Q: The target is the flagellar protein FlgN from Pontibacter: MENLVEYLDESLVPLEEKTKTYLDVEHNIRLLEVELLSLQSIRPDFSPDSQDAEQSASAGNLSRKLNDKEKRLAELVEYYKALRQEVINMLPETNRLFELNLGYGPSMVGYFTIDPETHQPLPEPVLRIVH

The starting binder is a nanobody, numbered sequentially along its chain: QVQLAETGGGLVQPGGARTLSCAASESISKFIFMGWYRQAPGKPRELVAEIYITGGTKYGDSLKGRFTISRDNAANTVNLQMNNLAPEDTALYYCNAELLPGNSWHDYWGQGTQVTVSS

Co-folded model of the target and the binder:
């Protein structure tokens, strides 16, 4: 009789890889949101009677930076929604957690329609990722 | 290491057209965006076009619909079709790409290809 080492479930490798990408995109969305808030807090002073060329150019440059970052955020959010659905579709069952290796240490992923503590239906299903 | 290589630059007459291509050393499907920037002498670098992993696009304000960015998955290139070129389009055109997320947003840049619009 062999001593069996717990075998990695190769059928979950696509789910594991997709979940890693999903979390990476989530992280970058959060970074970009912080960056946008920082840029929005740097508004040049405005004087109704003054049209300084440097101040007008600086305001225009900030507006372009904000527009570019907002577009990037919108595209990342769209991609994030697609990734979320792919992770959900790759889970073998609902209302169960599955162990994945998402980097440092084990993680658990599951998609729930029932609250596991109260056993009541959730108002909206939730994708849970536990580290 | 990602390497980007631009081709398609050169001399073109006003009103002419030109297609720039950016070949990548990795699959273009790995980039959250790829795009084109340009820099004319004495001017800051400016956005020309970006294409996102979703297929969405964004264009620089001054292009007035004359430029189109697209992916060619078979050739593994991102292409910029430029129409109705004018002398103000003369610039060094750079390909730019970012990989899917990491901590420091790894920007990759090509060496640039010169487009010159002159009579």
């Amino acid at each position: 009789m062999e001593n069996l080492v717990e075998y990695l479930d190769e059928s979950l490798v696509p789910l594991e890889e997709k979940t890693k990408t999903y979390l990476d995109v989530e992280h970058n969305i959060r970074l970009l949101e912080v960056e946008l808030l920082s840029l929005q807090s740097i508004r040049p002073d405005f004087s109704p009677d003054s049209q300084d060329a440097e101040q007008s150019a600086s305001a225009g440059n900030l507006s372009r930076k904000l527009n570019d970052k907002e577009k990037r955020l919108a595209e990342l959010v769209e991609y994030y929604k697609a990734l979320r659905q792919e992770v959900i579709n790759m889970l073998p069952e609902t209302n169960r957690l599955f162990e994945l290796n998402l980097g440092y240490g084990p993680s658990m992923v599951g998609y729930f329609t029932i609250d596991p503590e109260t056993h009541q239906p959730l108002p909206e299903p939730v994708l849970r990722i536990v580290h | 290491q990602v390497q980007l290589a631009e081709t398609g630059g050169g001399l073109v007459q006003p009103g002419g057209a030109r297609t720039l291509s950016c070949a990548a050393s990795e699959s273009i499907s790995k980039f959250i965006f790829m795009g084109w920037y340009r820099q004319a002498p004495g001017k800051p670098r400016e956005l020309v076009a970006e294409i996102y992993i979703t297929g969405g696009t964004k264009y620089g304000d001054s292009l007035k619909g004359r430029f189109t960015i697209s992916r060619d998955n078979a050739a593994n290139t991102v292409n910029l079709q430029m129409n109705n070129l004018a002398p103000e389009d003369t610039a060094l055109y750079y390909c730019n790409a970012e990989l899917l997320p990491g901590n420091s947003w790894h920007d990759y840049w090509g060496q640039g290809t010169q487009v010159t619009v002159s009579s």

A: Every structure and outcome here is a computed prediction, not a laboratory measurement.

Q: Could the first step, G56→E with K58→Y in the binder, weaken the interaction?

A: Yes, it is predicted to weaken it greatly. In CDR2, K58 forms a salt bridge with target D68, hydrogen-bonds to N67 and rests against K71, while the binder's G56 grazes target E75. The variant has no reliable placement. Losing a positive charge and adding a negative one near these acidic residues may both hurt. The starting design remains the template, the best so far.

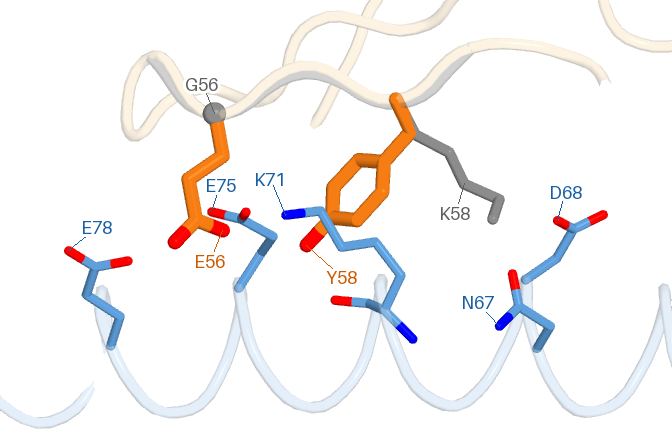
G56→E and K58→Y on the earlier pose near target N67, D68, K71, E75 and E78, with old side chains gray, new ones orange and target residues blue. These views use one predicted model apiece and draw its polar contacts as dashes; the discussion ignores those that don't recur across predictions.

Q: Would F33→R with P101→T hurt the binder's grip?

A: Yes, predicted binding is far weaker, with no clear pose. F33 in CDR1 lies against target R72, so an arginine there plausibly meets charge repulsion. The binder's P101 has no lasting contact, though replacing it could loosen CDR3.

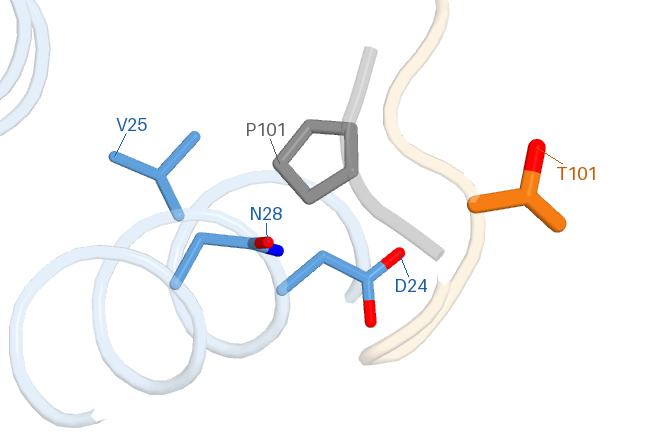
P101→T on the earlier pose, near target D24, V25 and N28.

Q: With S104→I and W105→L, would the binder hold on more firmly?

A: Yes, more firmly in the prediction, and both mutations enter the template. W105 hydrogen-bonds to target N28 and packs against it and L76, whereas L105 only brushes N28. I104 brushes it too, where serine has no steady contact. Elsewhere in CDR3, L100 gains packing against target D24, and the binder's N103 gains a backbone hydrogen bond to target N28. The benefit may come from how the whole loop settles.

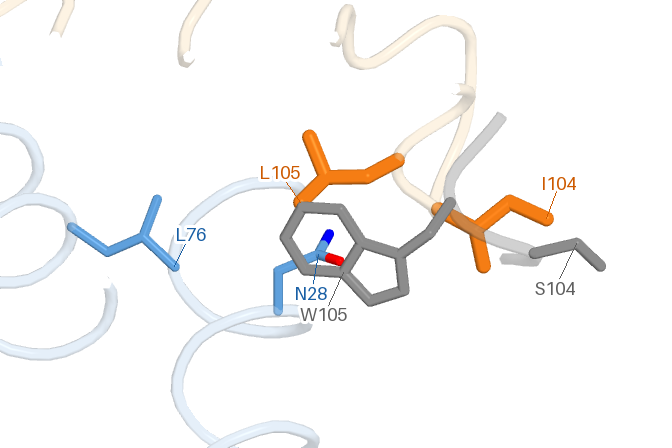
S104→I and W105→L, with target N28 and L76.

Q: Is Y52→T with N103→G a favourable change for binding?

A: No, it is predicted to be highly unfavourable. In the template, Y52 lies against target K71 and E75, and N103 meets target H27 as well as bonding to N28. The variant finds no convincing pose. Threonine probably cannot cover the surface that the ring does, but the mutations' effects are not separated here.

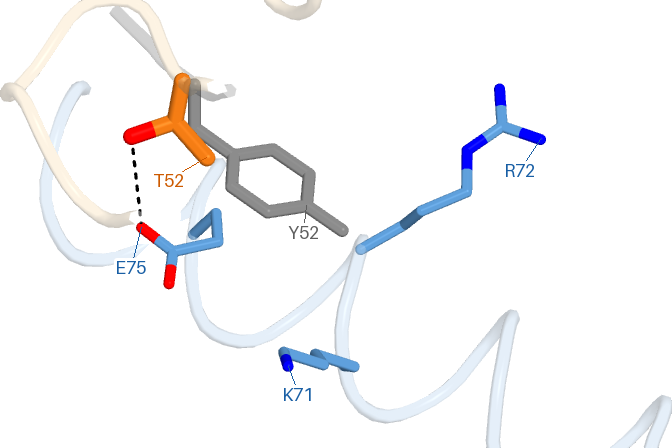
Y52→T, with target K71, R72 and E75.

Q: Tell me whether Y52→S with L105→W affects binding.

A: It seems to: modelled binding weakens sharply, and the pose becomes uncertain. L105 only skims target N28, and tryptophan there is compatible with a pose in the starting design. Suspicion therefore falls more on losing the Y52 ring from target K71 and E75.

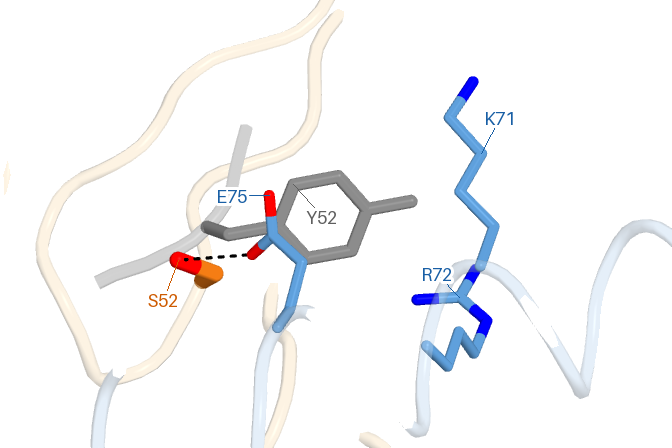
Y52→S, with target K71, R72 and E75.

Q: Would you expect N103→G with I104→S to loosen the hold?

A: No, the predicted hold tightens, and this becomes the template. G103 gives up asparagine's packing against target H27 but keeps the backbone hydrogen bond to N28. S104, like isoleucine, touches target N28 only lightly. Glycine's flexibility may ease that backbone bond, though neither mutation can be credited alone. The result also points to Y52→T as the likelier problem in its earlier pairing with N103→G.

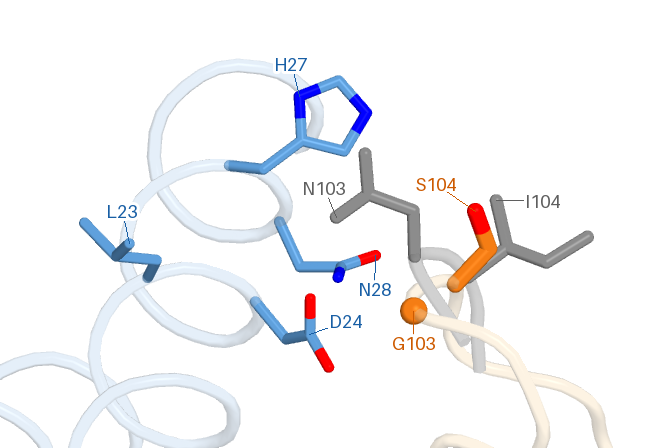
N103→G and I104→S, with target L23, D24, H27 and N28.

Q: Could F33→R with T57→E weaken the interaction?

A: Yes, a large loss is predicted, leaving no dependable pose. The binder's T57 only grazes target K71, while F33 packs against target R72. Arginine at 33 now fares badly with different partner mutations, which supports the idea that a positive charge is unwelcome there.

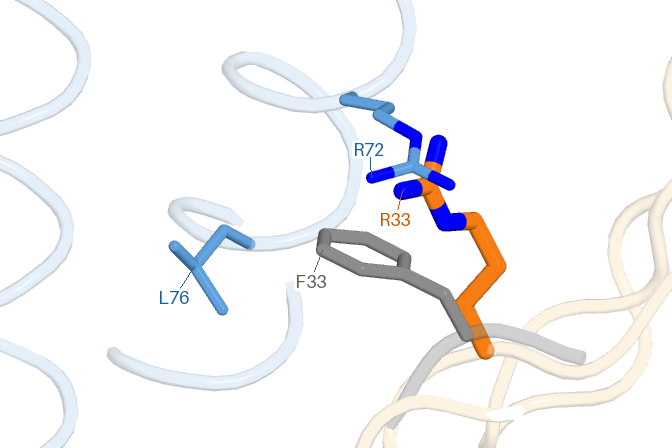
F33→R on the earlier pose, near target R72 and L76.

Q: Would Y52→F with G56→S hurt the grip?

A: Yes, the computed grip is much weaker. The template's Y52 lies across target K71, R72 and E75, with its G56 just reaching E75, but the variant cannot be placed with confidence. Phenylalanine keeps the ring, so either the tyrosine hydroxyl matters, or position 56 needs glycine's small size and backbone freedom, or both.

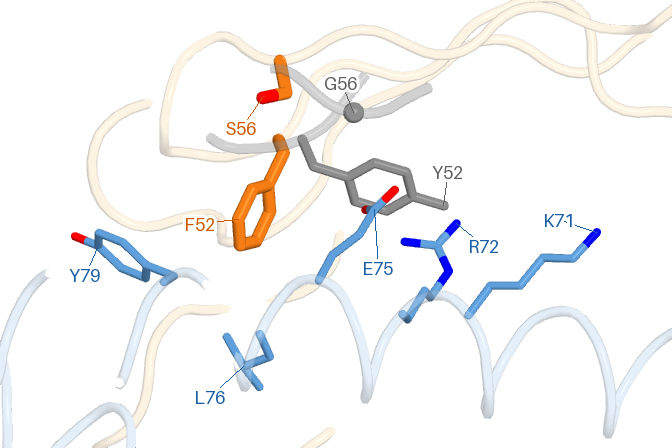
Y52→F and G56→S, with target K71, R72, E75, L76 and Y79.

Q: With I32→T and F33→P, would the binder hold on more firmly?

A: No, it is expected to hold far less firmly. In CDR1, I32 rests against target Y79 and F33 against target R72, and no clear pose survives their replacement. Threonine offers less hydrophobic surface, while proline removes the aromatic face and could distort the backbone.

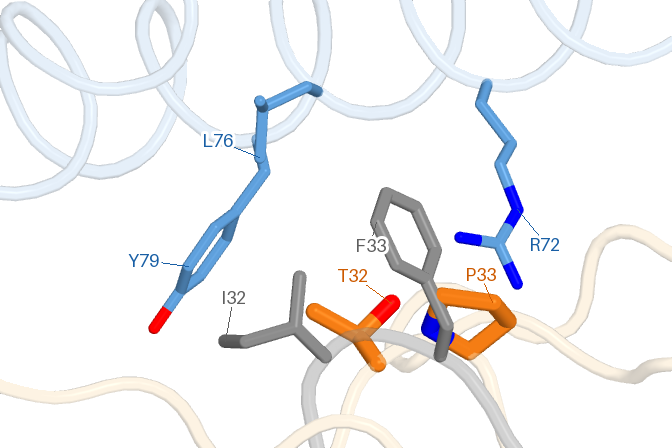
I32→T and F33→P on the earlier pose, near target R72, L76 and Y79.

Q: Is Y52→S with K58→D favourable for binding?

A: No, the prediction is strongly unfavourable. The pose shifts: S52 hydrogen-bonds to and packs against target E75, which the binder's F33 now also meets, but tyrosine's packing against target K71 and R72 is gone. D58 loses lysine's bonds to target N67 and D68 and only brushes K71. The new contacts apparently cannot make up for this, and aspartate may be repelled by target D68.

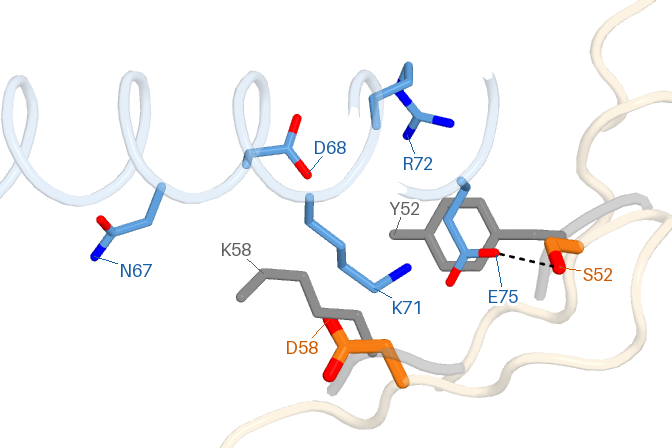
Y52→S and K58→D, with target N67, D68, K71, R72 and E75.

Q: Tell me whether E50→L with L100→V affects binding.

A: It seems to: predicted binding falls steeply, with no trustworthy pose. The binder's E50 forms a salt bridge with target R72, which leucine cannot do. L100 makes only glancing contact with target D24, V25 and N28, so the lost charge is the likelier cause, although valine could also disturb CDR3.

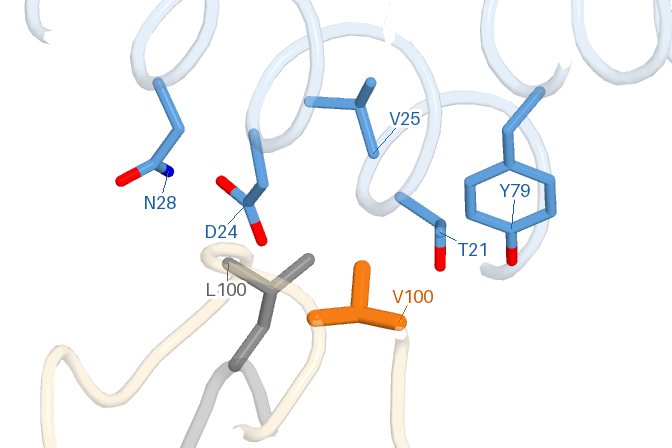
L100→V on the earlier pose, near target T21, D24, V25, N28 and Y79.

Q: Would you expect G103→N with L105→I to loosen the hold?

A: Yes, the modelled hold loosens greatly, and the placement is uncertain. In this template, G103 and L105 both make backbone hydrogen bonds to target N28, and L105 also packs against it. Isoleucine branches close to the backbone and may upset that geometry. Asparagine at 103 permits a pose in earlier templates, but could still contribute.

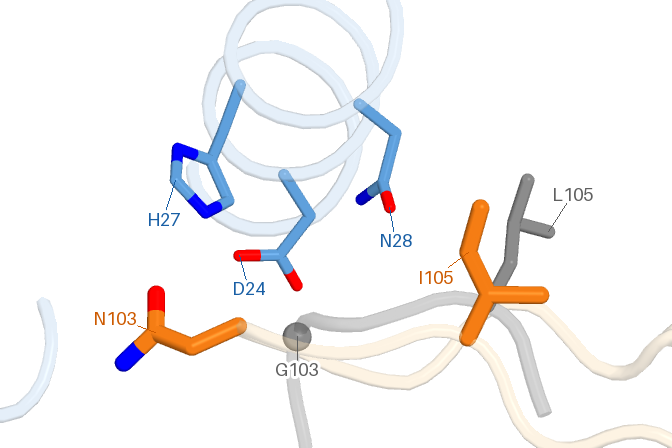
G103→N and L105→I on the earlier pose, near target D24, H27 and N28.

Q: Could F33→Q with N96→Y weaken the interaction?

A: Yes, it is predicted to weaken it severely, and no reliable pose emerges. Both binder positions face target R72, with F33 pressed against it and N96 just in reach. Glutamine lacks the aromatic face that suits arginine's flat charged group, and a bulky tyrosine at 96 might crowd the same spot.

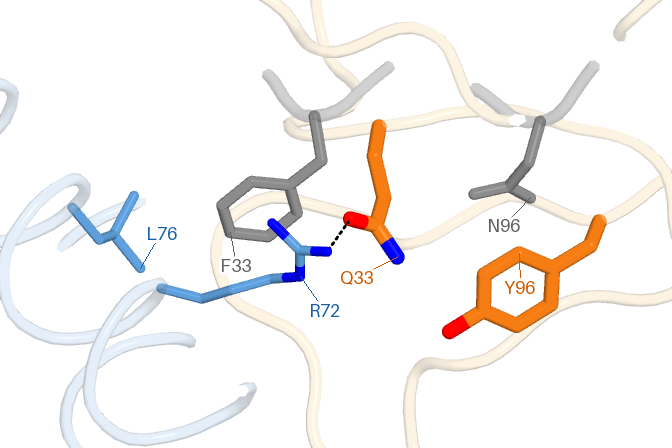
F33→Q and N96→Y, with target R72 and L76.

Q: Would Y52→N with G103→P hurt the grip?

A: Yes, expected binding is far weaker, without a settled pose. Asparagine is probably too small to replace Y52 across target K71, R72 and E75. Proline restricts the backbone and has no amide hydrogen, so it could disrupt the loop where G103 bonds to target N28. Either might be enough.

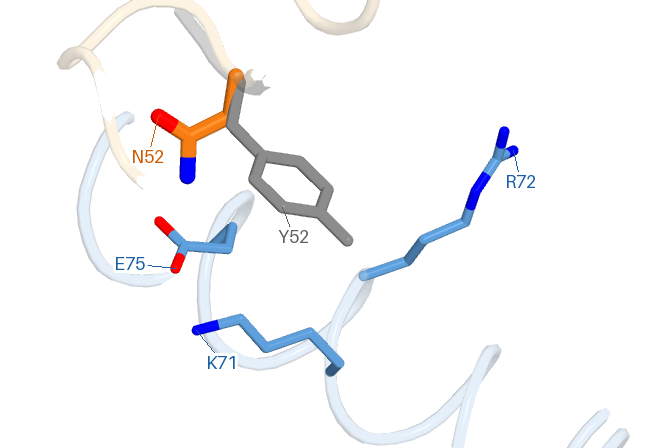
Y52→N on the earlier pose, near target K71, R72 and E75.

Q: With G103→H and S104→Q, would the binder hold on more firmly?

A: No, far less firmly according to the prediction. H103 packs against target H27 and hydrogen-bonds to it, but glycine's backbone bond to N28 disappears. The light contact at binder position 104 moves from target N28 to L31. This suggests that holding the loop's backbone against N28 is worth more than a side-chain bond to H27.

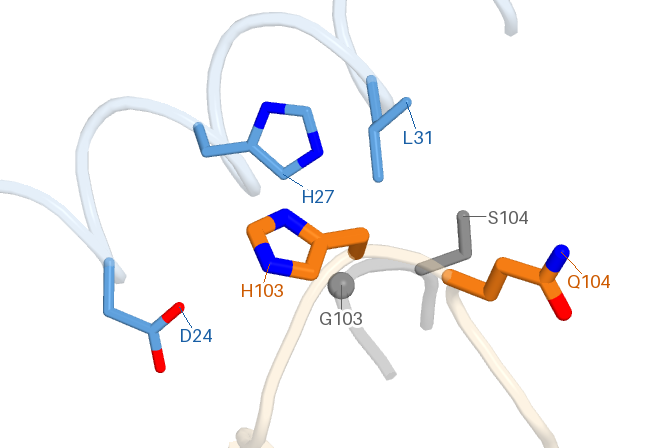
G103→H and S104→Q near target D24, H27 and L31, with the old binder laid onto the new pose.

Q: Is E98→D with S104→I favourable for binding?

A: Yes, it is predicted to be favourable, and both mutations join the template. D98 keeps glutamate's salt bridge with target R72 using a shorter side chain. I104 lightly touches target H27, N28 and L31, where serine reaches only N28. A less flexible bridge or a little more hydrophobic contact could help. An earlier improving step removes I104, however, so isoleucine is not clearly better on its own.

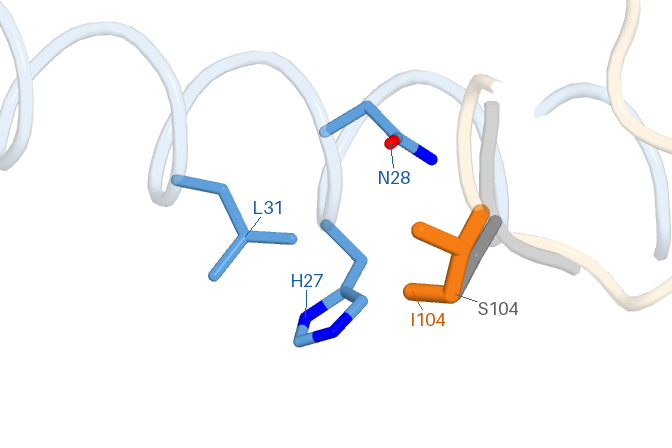
S104→I, with target H27, N28 and L31.

Q: Tell me whether Y52→N with I104→Y affects binding.

A: It seems to: computed binding is much weaker, and the pose is unresolved. The binder again loses the ring that covers target K71, R72 and E75, consistent with every other replacement of Y52. Tyrosine at 104 may also be too large where isoleucine skims target H27, N28 and L31.

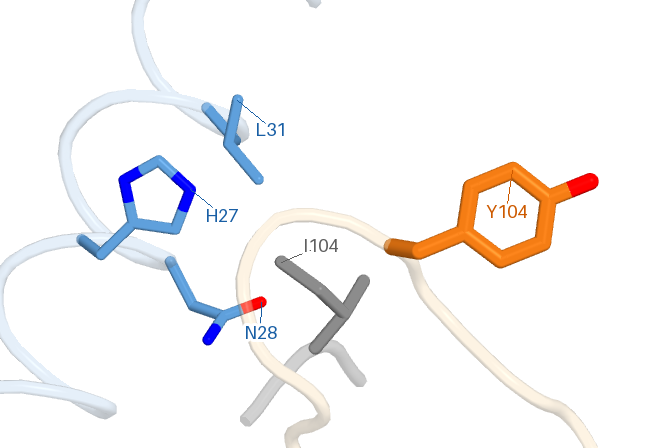
I104→Y on the earlier pose, near target H27, N28 and L31.

Q: Would you expect K58→T with I104→D to loosen the hold?

A: Yes, the predicted hold loosens, though less drastically than in the other losing steps, and the template stays. T58 only grazes target K71, losing lysine's salt bridge with D68 and hydrogen bond to N67. D104 trades isoleucine's light contacts for a hydrogen bond to target H27, which apparently does not compensate.

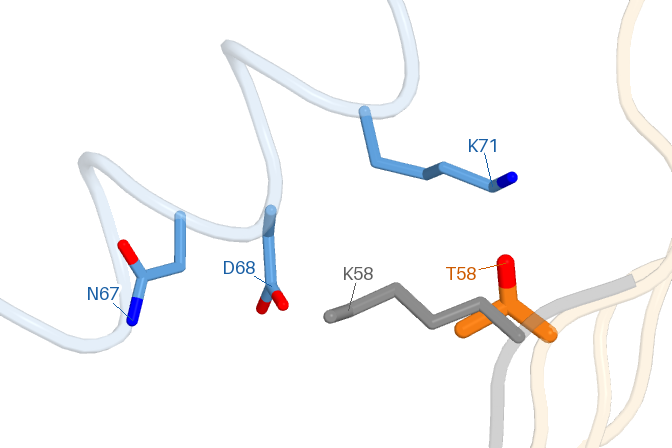
K58→T, with target N67, D68 and K71.

Q: Which design is best overall?

A: It is the template carrying E98→D, N103→G, S104→I and W105→L, all in CDR3. Its predicted binding is far better than the starting design's, and its interface is modelled with confidence.

Its sequence is: QVQLAETGGGLVQPGGARTLSCAASESISKFIFMGWYRQAPGKPRELVAEIYITGGTKYGDSLKGRFTISRDNAANTVNLQMNNLAPEDTALYYCNADLLPGGILHDYWGQGTQVTVSS

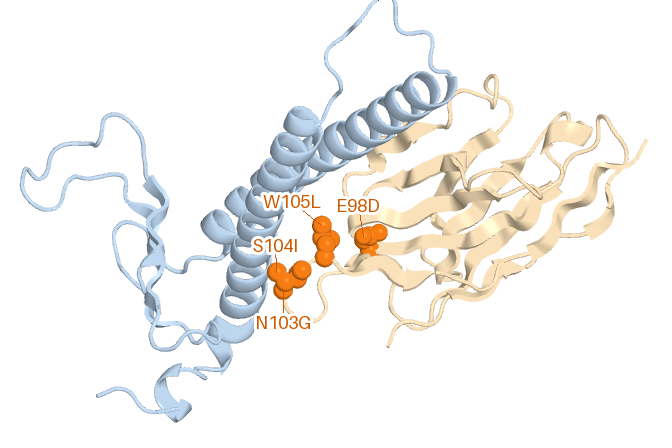
The final complex, with the target pale blue, the binder pale orange and the side chains that differ from the start as orange spheres.

Q: What does this target want from a binder?

A: The predictions favour surrounding target R72 with acidic side chains at binder positions 50 and 98 and the aromatic rings of F33 and Y52. Along the same helical surface, they favour the binder's long, positive K58 against target N67 and D68, its hydrophobic I32 and I53 against target Y79, and its T54 hydrogen-bonding to target E75, though positions 53 and 54 are never varied. At target N28, they favour backbone hydrogen bonds from CDR3, with glycine at 103 and leucine at 105. Binder position 104 accepts serine or isoleucine.

They disfavour variants that replace the binder's F33 or Y52, remove the charge at 50 or 58, or trade the backbone bond to target N28 for a side-chain bond to H27. Because the mutations come in pairs, these preferences are inferences, best supported at binder positions 33, 52 and 58.